# Side-chain substitutions in a minibinder against a DUF4197 protein

The target is a DUF4197 domain-containing protein from Sphingomonadaceae.

Target sequence: MQAVGRRAVLAGFLATGVMALPGCTTIGRPSYTDIIENLLMLSSQRAFARLTQPDGFWDSQVARINMPVLFGRPGSVAQKVFRSPLFKEKLQRELNRIAEDGARVAAPIVYDAVRSLTVTDALALLRGGDTSATTFLRQSMGSGLVNAMIPELDRVMRMAEDPILNTAVNALTGVNMADAAHALALEADNAIWYEIGAQEADIRAHPESTNDGALIAALKLAKGI

Starting binder sequence: SESEIVNRYYENAKKIAKDFVDKNKDDYDDEALKEMVYLLRIIAQLNHYLEIAKREGFSEEGIKEIKELREEVEKRLEKVVEESQ

Here is the predicted structure of the unmutated complex.
């Protein structure tokens, strides 16, 4: 404690954080880096708890996947078929169903990324927009989630038993299944990040829902300031 | 002859598509969906035969015959889509 923050700790840390547990000799307050990690972990856990359930993507206001454009090229048979609402909706439902398998692969990868995240200005993330921590995490992961989901989505699409999905995969994607799996992985990646961001925003709006006293205090302080 | 082979291609494409549709007959919400699946799978099979015919050195006329069959099936598919709106 005698490092660069010691003088500031004594003057600035005479704040309630150190005095939050009088009579306790264990610790001072968590760092803002710890707060950001906890915020992101809880946001991610809530998002994947929802997205890996049946209809998790379909029922989500922010994560429902629209039709990937690569299923239908201009002037193709796919373009003609997608004028049918019957065919289009059935296919969309099936694509959202298989995205749940992508989310099951993605979840542990996101959790590991949160645990290893390096944050140079945690207070700026805490005071940023409602999804600022999520945006930072997504940027740090780059294409990692997309790349991790592609093999599973490719496998599930090739093994599709639903006749609409099977026909779309085998008749409409043309010669390149890898492009179809990649397109769905991109859509699933966007959907996952939208859901994680929505969970961050919800936690920031309702910090008491976390039952984490340090997180609640930090979020209320950032909001009030 | 190339025309006899092309006729066999088309008959095989229809059989393969029918077998697929019949295997999954209880999974369709609407008869139009069933017909769309049938026609799409014929088109996919004709695309496969078109690639085989090119590799086997079919004449330009034999290639054209396959393409014309595909176009006929594509026109039928468009009608099914329009009638199901």
């Amino acid at each position: 404690m005698q490092a660069v923050g010691r003088r500031a700790v004594l003057a600035g840390f005479l704040a309630t954080g150190v005095m939050a547990l009088p009579g306790c000799t264990t610790i001072g307050r968590p760092s803002y880096t710890d707060i950001i990690e906890n915020l992101l972990m809880l946001s991610s856990q809530r998002a994947f708890a929802r997205l890996t359930q049946p209809d998790g993507f379909w029922d989500s206001q922010v994560a429902r996947i629209n039709m990937p454009v690569l299923f239908g090229r201009p002037g193709s048979v796919a373009q003609k078929v997608f004028r049918s609402p019957l065919f289009k909706e059935k296919l969309q439902r099936e694509l959202n169903r298989i995205a749940e398998d992508g989310a099951r692969v993605a979840a542990p990868i996101v959790y590991d990324a949160v645990r290893s995240l390096t944050v140079t200005d945690a207070l700026a993330l805490l005071r940023g927009g409602d999804t600022s921590a999520t945006t930072f995490l997504r940027q740090s992961m780059g294409s990692g989630l997309v790349n991790a989901m592609i093999p599973e989505l490719d496998r599930v699409m090739r093994m599709a038993e639903d006749p609409i999905l099977n026909t779309a995969v085998n008749a409409l994607t043309g010669v390149n299944m890898a492009d179809a799996a990649h397109a769905l992985a991109l859509e699933a990646d966007n959907a996952i990040w939208y859901e994680i961001g929505a969970q961050e925003a919800d936690i920031r709006a309702h910090p008491e829902s976390t039952n984490d006293g340090a997180l609640i205090a930090a979020l209320k302080l950032a909001k009030g300031i | 002859s190339e025309s006899e082979i092309v006729n066999r291609y088309y008959e095989n494409a229809k059989k393969i598509a029918k077998d697929f549709v019949d295997k999954n007959k209880d999974d369709y919400d609407d008869e139009a969906l069933k017909e769309m699946v049938y026609l799409l799978r014929i088109i996919a099979q004709l695309n496969h035969y078109l690639e085989i015919a090119k590799r086997e050195g079919f004449s330009e006329e034999g290639i054209k015959e396959i393409k014309e069959l595909r176009e006929e099936v594509e026109k039928r598919l468009e009608k099914v889509v329009e009638e199901s709106q």

Every structure and outcome here is a computational prediction, not an experimental measurement.

## Trial 1: L40N and R41K

The predicted binding verdict on L40N with R41K is much worse than for the starting design, which remains the incumbent. Binder Leu40 lies against target Val81, Phe87 and Thr167, while binder Arg41 hydrogen-bonds to target Asn166 and Thr167. The variant cannot be placed reliably on the target. Asparagine may be too polar for that patch, or lysine unable to reproduce arginine's hydrogen bonds.

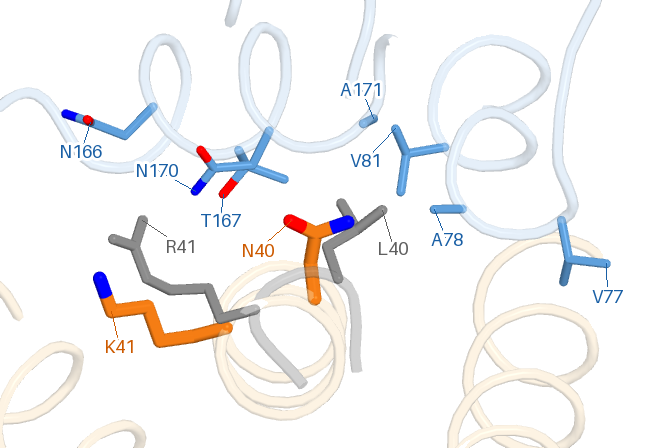
L40N and R41K near target Val81, Asn166 and Thr167, with old side chains gray, new ones orange and target residues blue. These views use one predicted model apiece and draw its polar contacts as dashes; the text counts only contacts that most of the models share.

## Trial 2: R41S and Q85Y

The model suggests that R41S with Q85Y leaves affinity far lower than before. The binder's terminal Gln85 originally hydrogen-bonds to the backbone of target Arg83. No dependable arrangement emerges for the variant. Serine is probably too short to reach arginine's partners, although the tyrosine may also contribute.

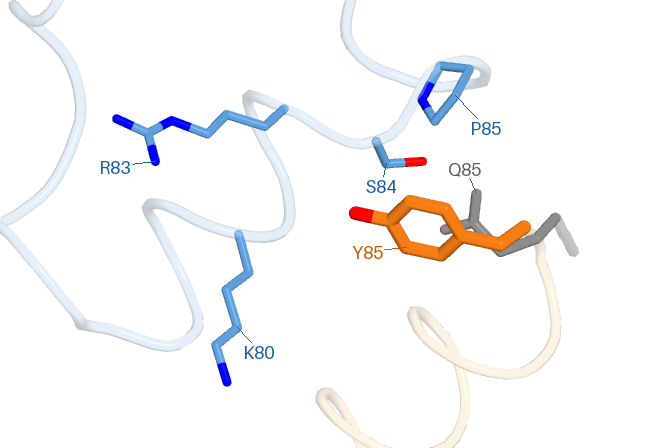
Q85Y beside target Lys80, Arg83, Ser84 and Pro85.

## Trial 3: V81R and E82W

With V81R and E82W, the binder is predicted to fall far below the incumbent. In the binder's third helix, Val81 rests against target Arg83 and Ser84, and Glu82 only grazes that arginine. The new contacts are uncertain, but added bulk and a positive charge near target Arg83 are plausible liabilities.

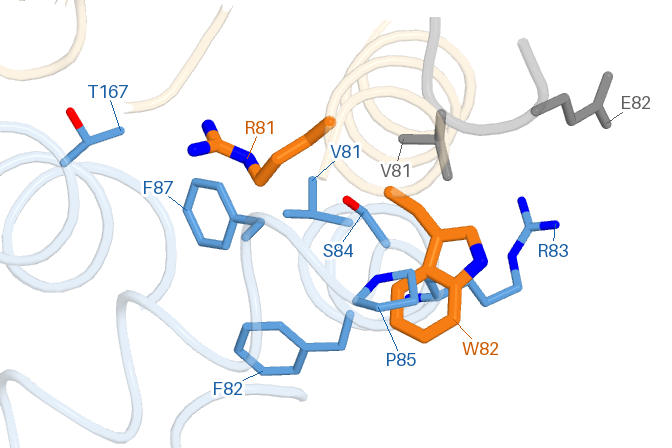
V81R and E82W, overlaid on the earlier design's pose, near target Arg83 and Ser84.

## Trial 4: E74W and E78M

For E74W with E78M, the computed verdict is weaker binding. Binder Trp74 keeps the glutamate's contact with target Val77 and adds Ala78. Binder Met78 exchanges salt bridges to target Lys80 and Arg83 for packing against Val77 and Lys80. Either substitution could account for the loss.

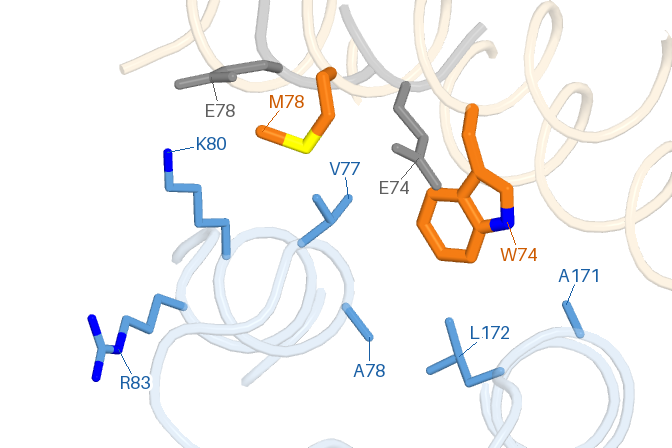
E74W and E78M with target Val77, Ala78, Lys80 and Arg83.

## Trial 5: D29K

The model suggests that D29K leaves affinity about where it was, so the incumbent stays. Asp29, in a binder loop, only brushes target Lys90, and its replacement finds no lasting partner. So marginal a contact may explain why reversing the charge matters little.

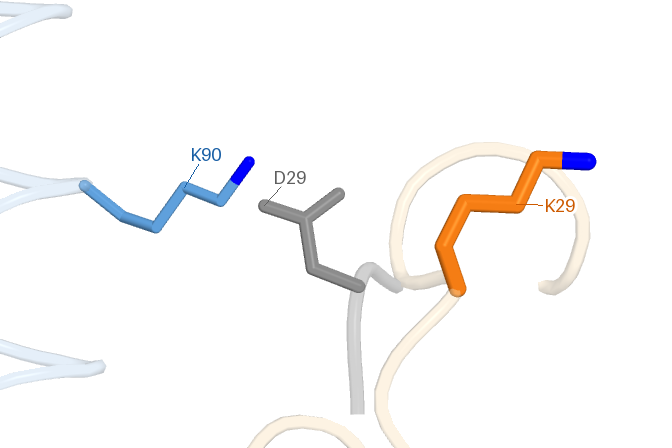
D29K beside target Lys90.

## Trial 6: L33I and R41E

Carrying L33I and R41E, the binder is predicted to underperform the incumbent badly. Leu33, in its second helix, nestles among target Leu86, Phe87 and Ile164. The variant has no trustworthy placement. Isoleucine's branching could disturb that fit, and glutamate cannot donate hydrogen bonds as binder Arg41 does.

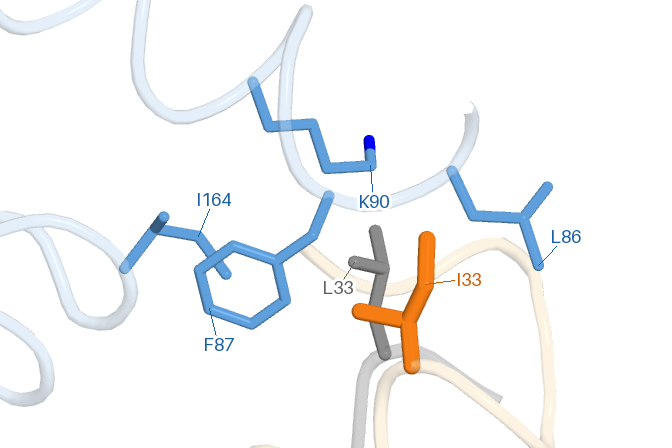
L33I among target Leu86, Phe87, Lys90 and Ile164.

## Trial 7: V37S and E78Q

The verdict on V37S with E78Q is a steep fall in predicted binding. Binder Val37 originally touches target Thr167, and binder Glu78 pairs with target Lys80 and Arg83. The substitutions remove nonpolar surface and a charge, but the resulting complex is too uncertain to show which matters.

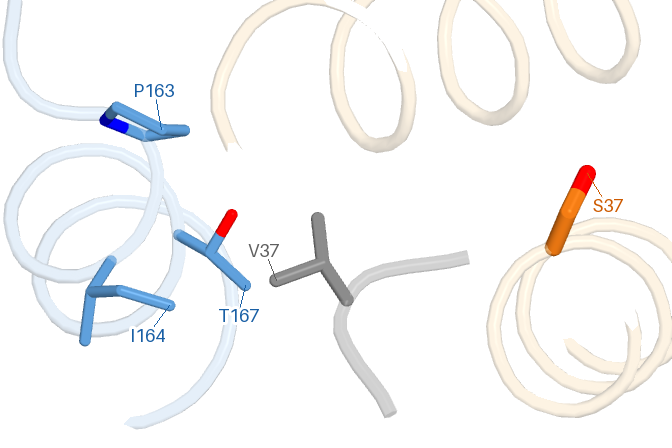
V37S, overlaid on the earlier design's pose, near target Pro163, Ile164 and Thr167.

## Trial 8: D30S

The model suggests that D30S raises affinity, and this variant becomes the incumbent. In the binder's loop, Asp30 lies against target Leu86, whereas Ser30 hardly meets it. Binder Arg41 also gains packing against target Asn170. The benefit may come from removing a carboxylate, which prefers water, from beside a hydrophobic side chain.

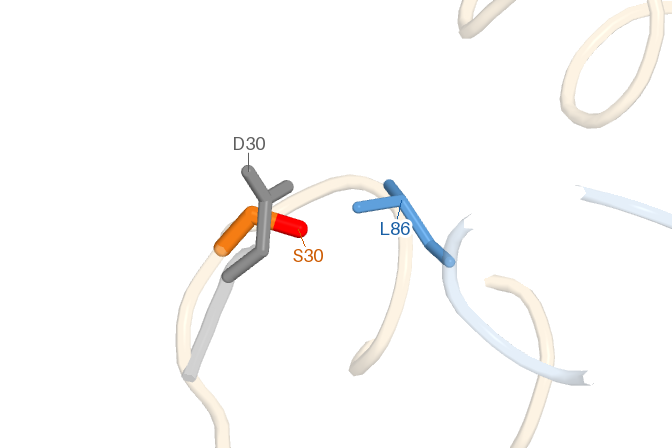
D30S beside target Leu86.

## Trial 9: F20L and R41M

With F20L and R41M, the binder is expected to trail the incumbent by a wide margin. In its first helix, Phe20 spans target Pro163 and Asn166, while leucine reaches only the proline. Binder Met41 still lies against target Thr167 and Asn170 but lacks arginine's hydrogen bonds, a likely part of the loss.

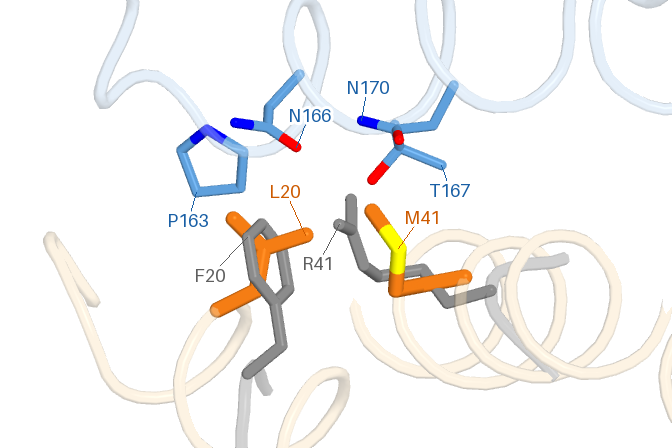
R41M and F20L with target Pro163, Asn166, Thr167 and Asn170.

## Trial 10: E74F

For E74F, the computed verdict is much weaker binding. Phenylalanine touches target Val77, as glutamate did, but binder Met36, Leu40 and Leu77 lose contact with target Val81, Ala78 and Val77, respectively. An aromatic ring here may shift how the helices sit, which would also fit the decline with tryptophan in trial 4.

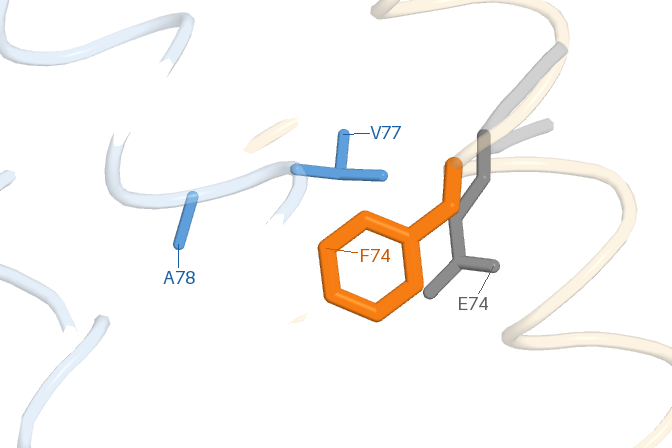
E74F beside target Val77 and Ala78.

## Trial 11: L40F and Q85R

The model suggests that L40F with Q85R leaves affinity far lower. In the incumbent, Leu40 fits among target Ala78, Val81, Thr167 and Ala171, and binder Gln85 meets target Pro85. The variant finds no convincing orientation. Phenylalanine may overfill the leucine's site, though the arginine's effect cannot be separated.

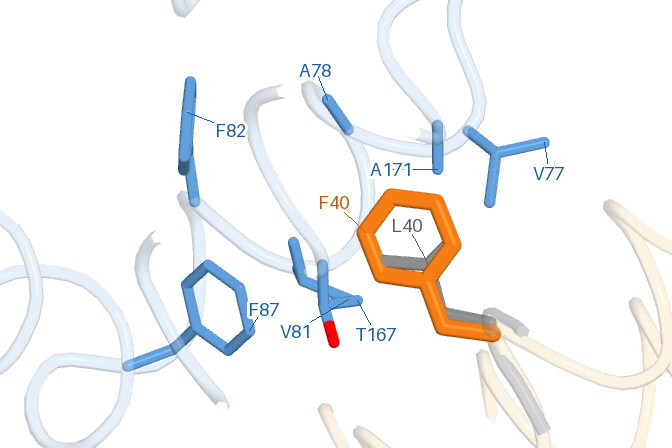
L40F among target Ala78, Val81, Phe87, Thr167 and Ala171.

## Trial 12: Y28F and E78D

Given Y28F and E78D, the binder is predicted to perform much like the incumbent, and neither substitution is kept. Binder residue 28 touches target Pro163 with or without its hydroxyl. Binder Asp78 preserves the salt bridge to target Lys80 and adds one to Arg83, without evident net benefit.

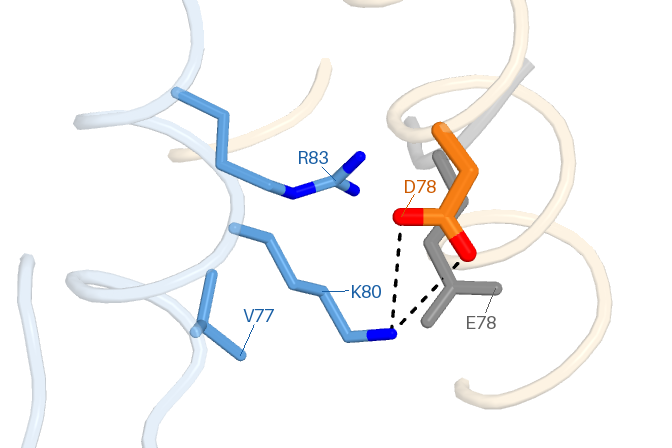
E78D with target Val77, Lys80 and Arg83.

## Trial 13: D27V and E78L

The predicted verdict on D27V with E78L is improved binding, and both pass into the new incumbent. Binder Val27 takes over aspartate's contact with target Pro163. Binder Leu78 gives up the salt bridge to target Lys80 but lies against both Lys80 and Val77. Either may help by matching nonpolar surfaces. Methionine makes similar contacts in trial 4, hinting that tryptophan is the liability there.

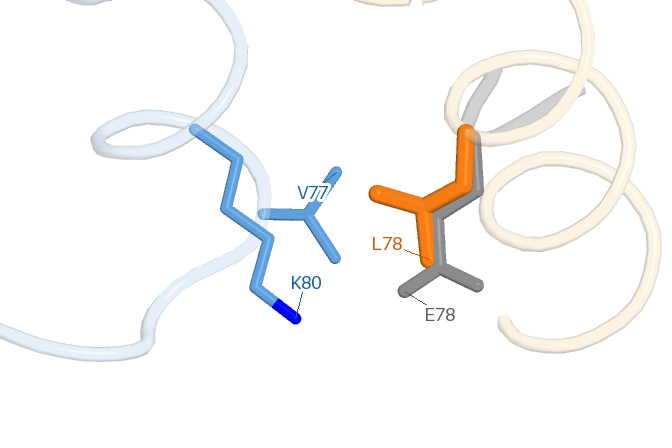
E78L beside target Val77 and Lys80.

## Trial 14: A44T

The model suggests that A44T leaves affinity essentially unchanged, and it is not retained. Alanine and threonine both touch target Asn170, while binder Arg41 loses its packing there. The larger side chain seems tolerated but finds no new partner.

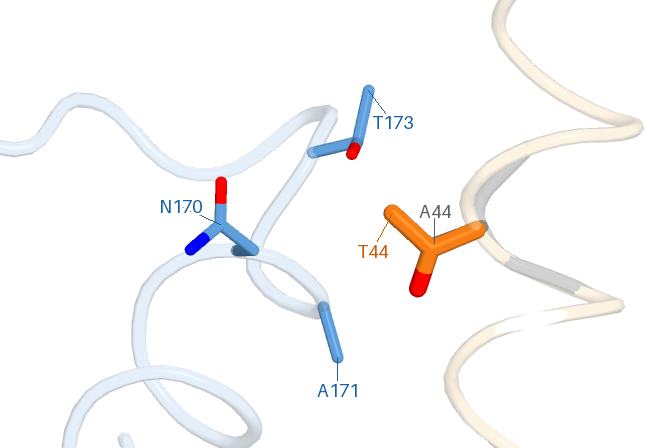
A44T near target Asn170, Ala171 and Thr173.

## Trial 15: N24I and R41E

With N24I and R41E, the binder is predicted to fall well short of the incumbent. Binder Ile24 maintains asparagine's contact with target Pro163. Binder Glu41, however, loses the hydrogen bonds to target Asn166 and Thr167 and only skims Thr167 and Asn170, making it the likelier cause of this large drop.

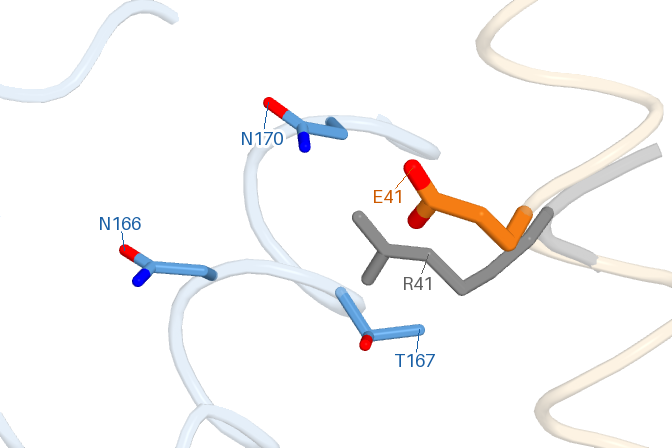
R41E with target Asn166, Thr167 and Asn170.

## Trial 16: N24F and M36S

For N24F with M36S, the computed verdict is stronger binding, and the variant becomes the incumbent. Binder Phe24 keeps the contact with target Pro163, and aromatic rings often stack well on proline. Binder residue 36 switches from target Val81 to Phe87, while binder Leu33, Val37 and Leu40 gain target Leu86, Phe87 and Phe82, respectively, and some other contacts lapse. The smaller serine may let the second helix settle differently, but neither substitution is tested alone.

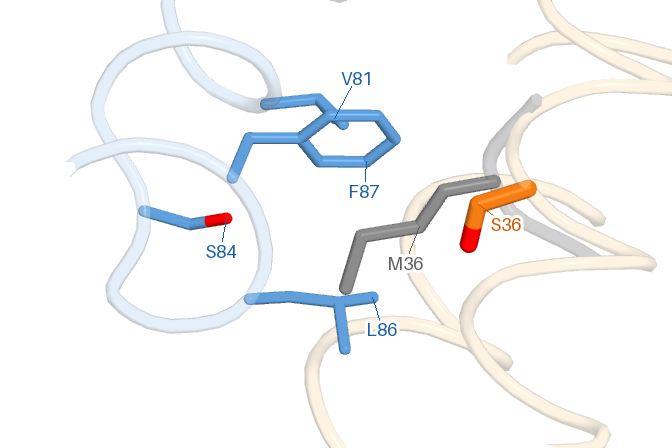
M36S near target Val81, Ser84, Leu86 and Phe87.

## Trial 17: F20I and D29E

The model suggests that F20I with D29E lowers affinity. Binder Asp29 by now forms a salt bridge with target Lys90, which glutamate preserves. Binder Ile20 sustains neither of phenylalanine's contacts with target Pro163 and Asn166, so the missing ring is the more probable cause.

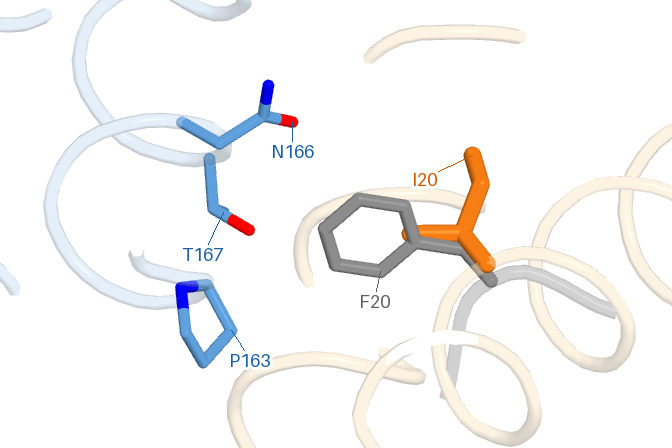
F20I near target Pro163, Asn166 and Thr167.

## Trial 18: R41L

With R41L alone, the binder is predicted to underperform the incumbent severely. Leucine retains the packing against target Thr167 and Asn170, but the hydrogen bonds to Asn166 and Thr167 disappear. Nonpolar contact apparently cannot replace them.

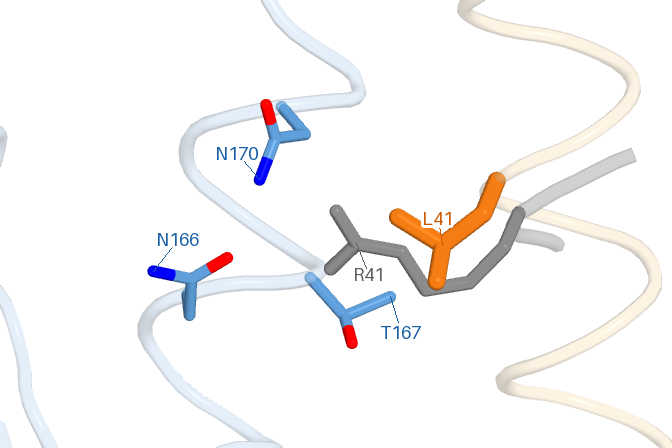
R41L with target Asn166, Thr167 and Asn170.

## The final design

The best design comes from trial 16 and carries N24F, D27V, D30S, M36S and E78L. It is predicted to bind far better than the start, and its interface is modelled with confidence.

Final binder sequence: SESEIVNRYYENAKKIAKDFVDKFKDVYDSEALKESVYLLRIIAQLNHYLEIAKREGFSEEGIKEIKELREEVEKRLLKVVEESQ

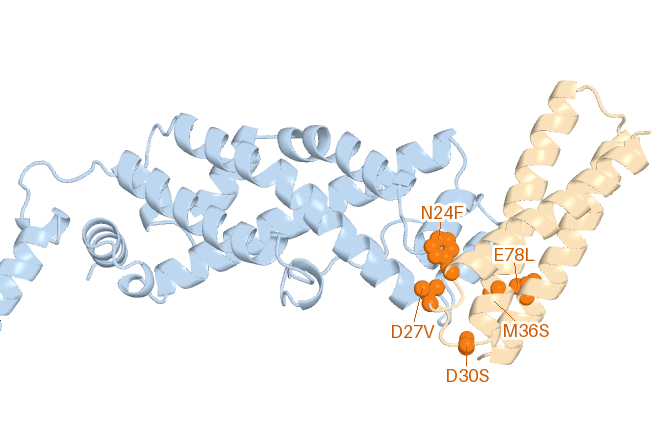
The whole final complex, with the target pale blue, the binder pale orange and side chains that differ from the start as orange spheres.

## What the target asks of a binder

The predictions most clearly favor arginine at binder position 41, hydrogen-bonded to target Asn166 and Thr167. Every variant lacking it fares far worse, although only leucine is tested alone. Nearby, binder Leu33, Val37 and Leu40 cover the hydrophobic surface around target Phe87. These aliphatic residues appear worth keeping, on evidence from paired substitutions.

Around target Pro163, the predictions favor nonpolar cover from binder Phe20, Phe24 and Val27. They also favor small, uncharged serines at binder positions 30 and 36, and leucine at 78 against target Val77. Of the retained substitutions, only D30S has an individually established predicted benefit.

The predictions argue against an aromatic ring at binder position 74 and, less directly, against an aliphatic replacement at 20, a polar or aromatic residue at 40, and bulky residues at 81 and 82.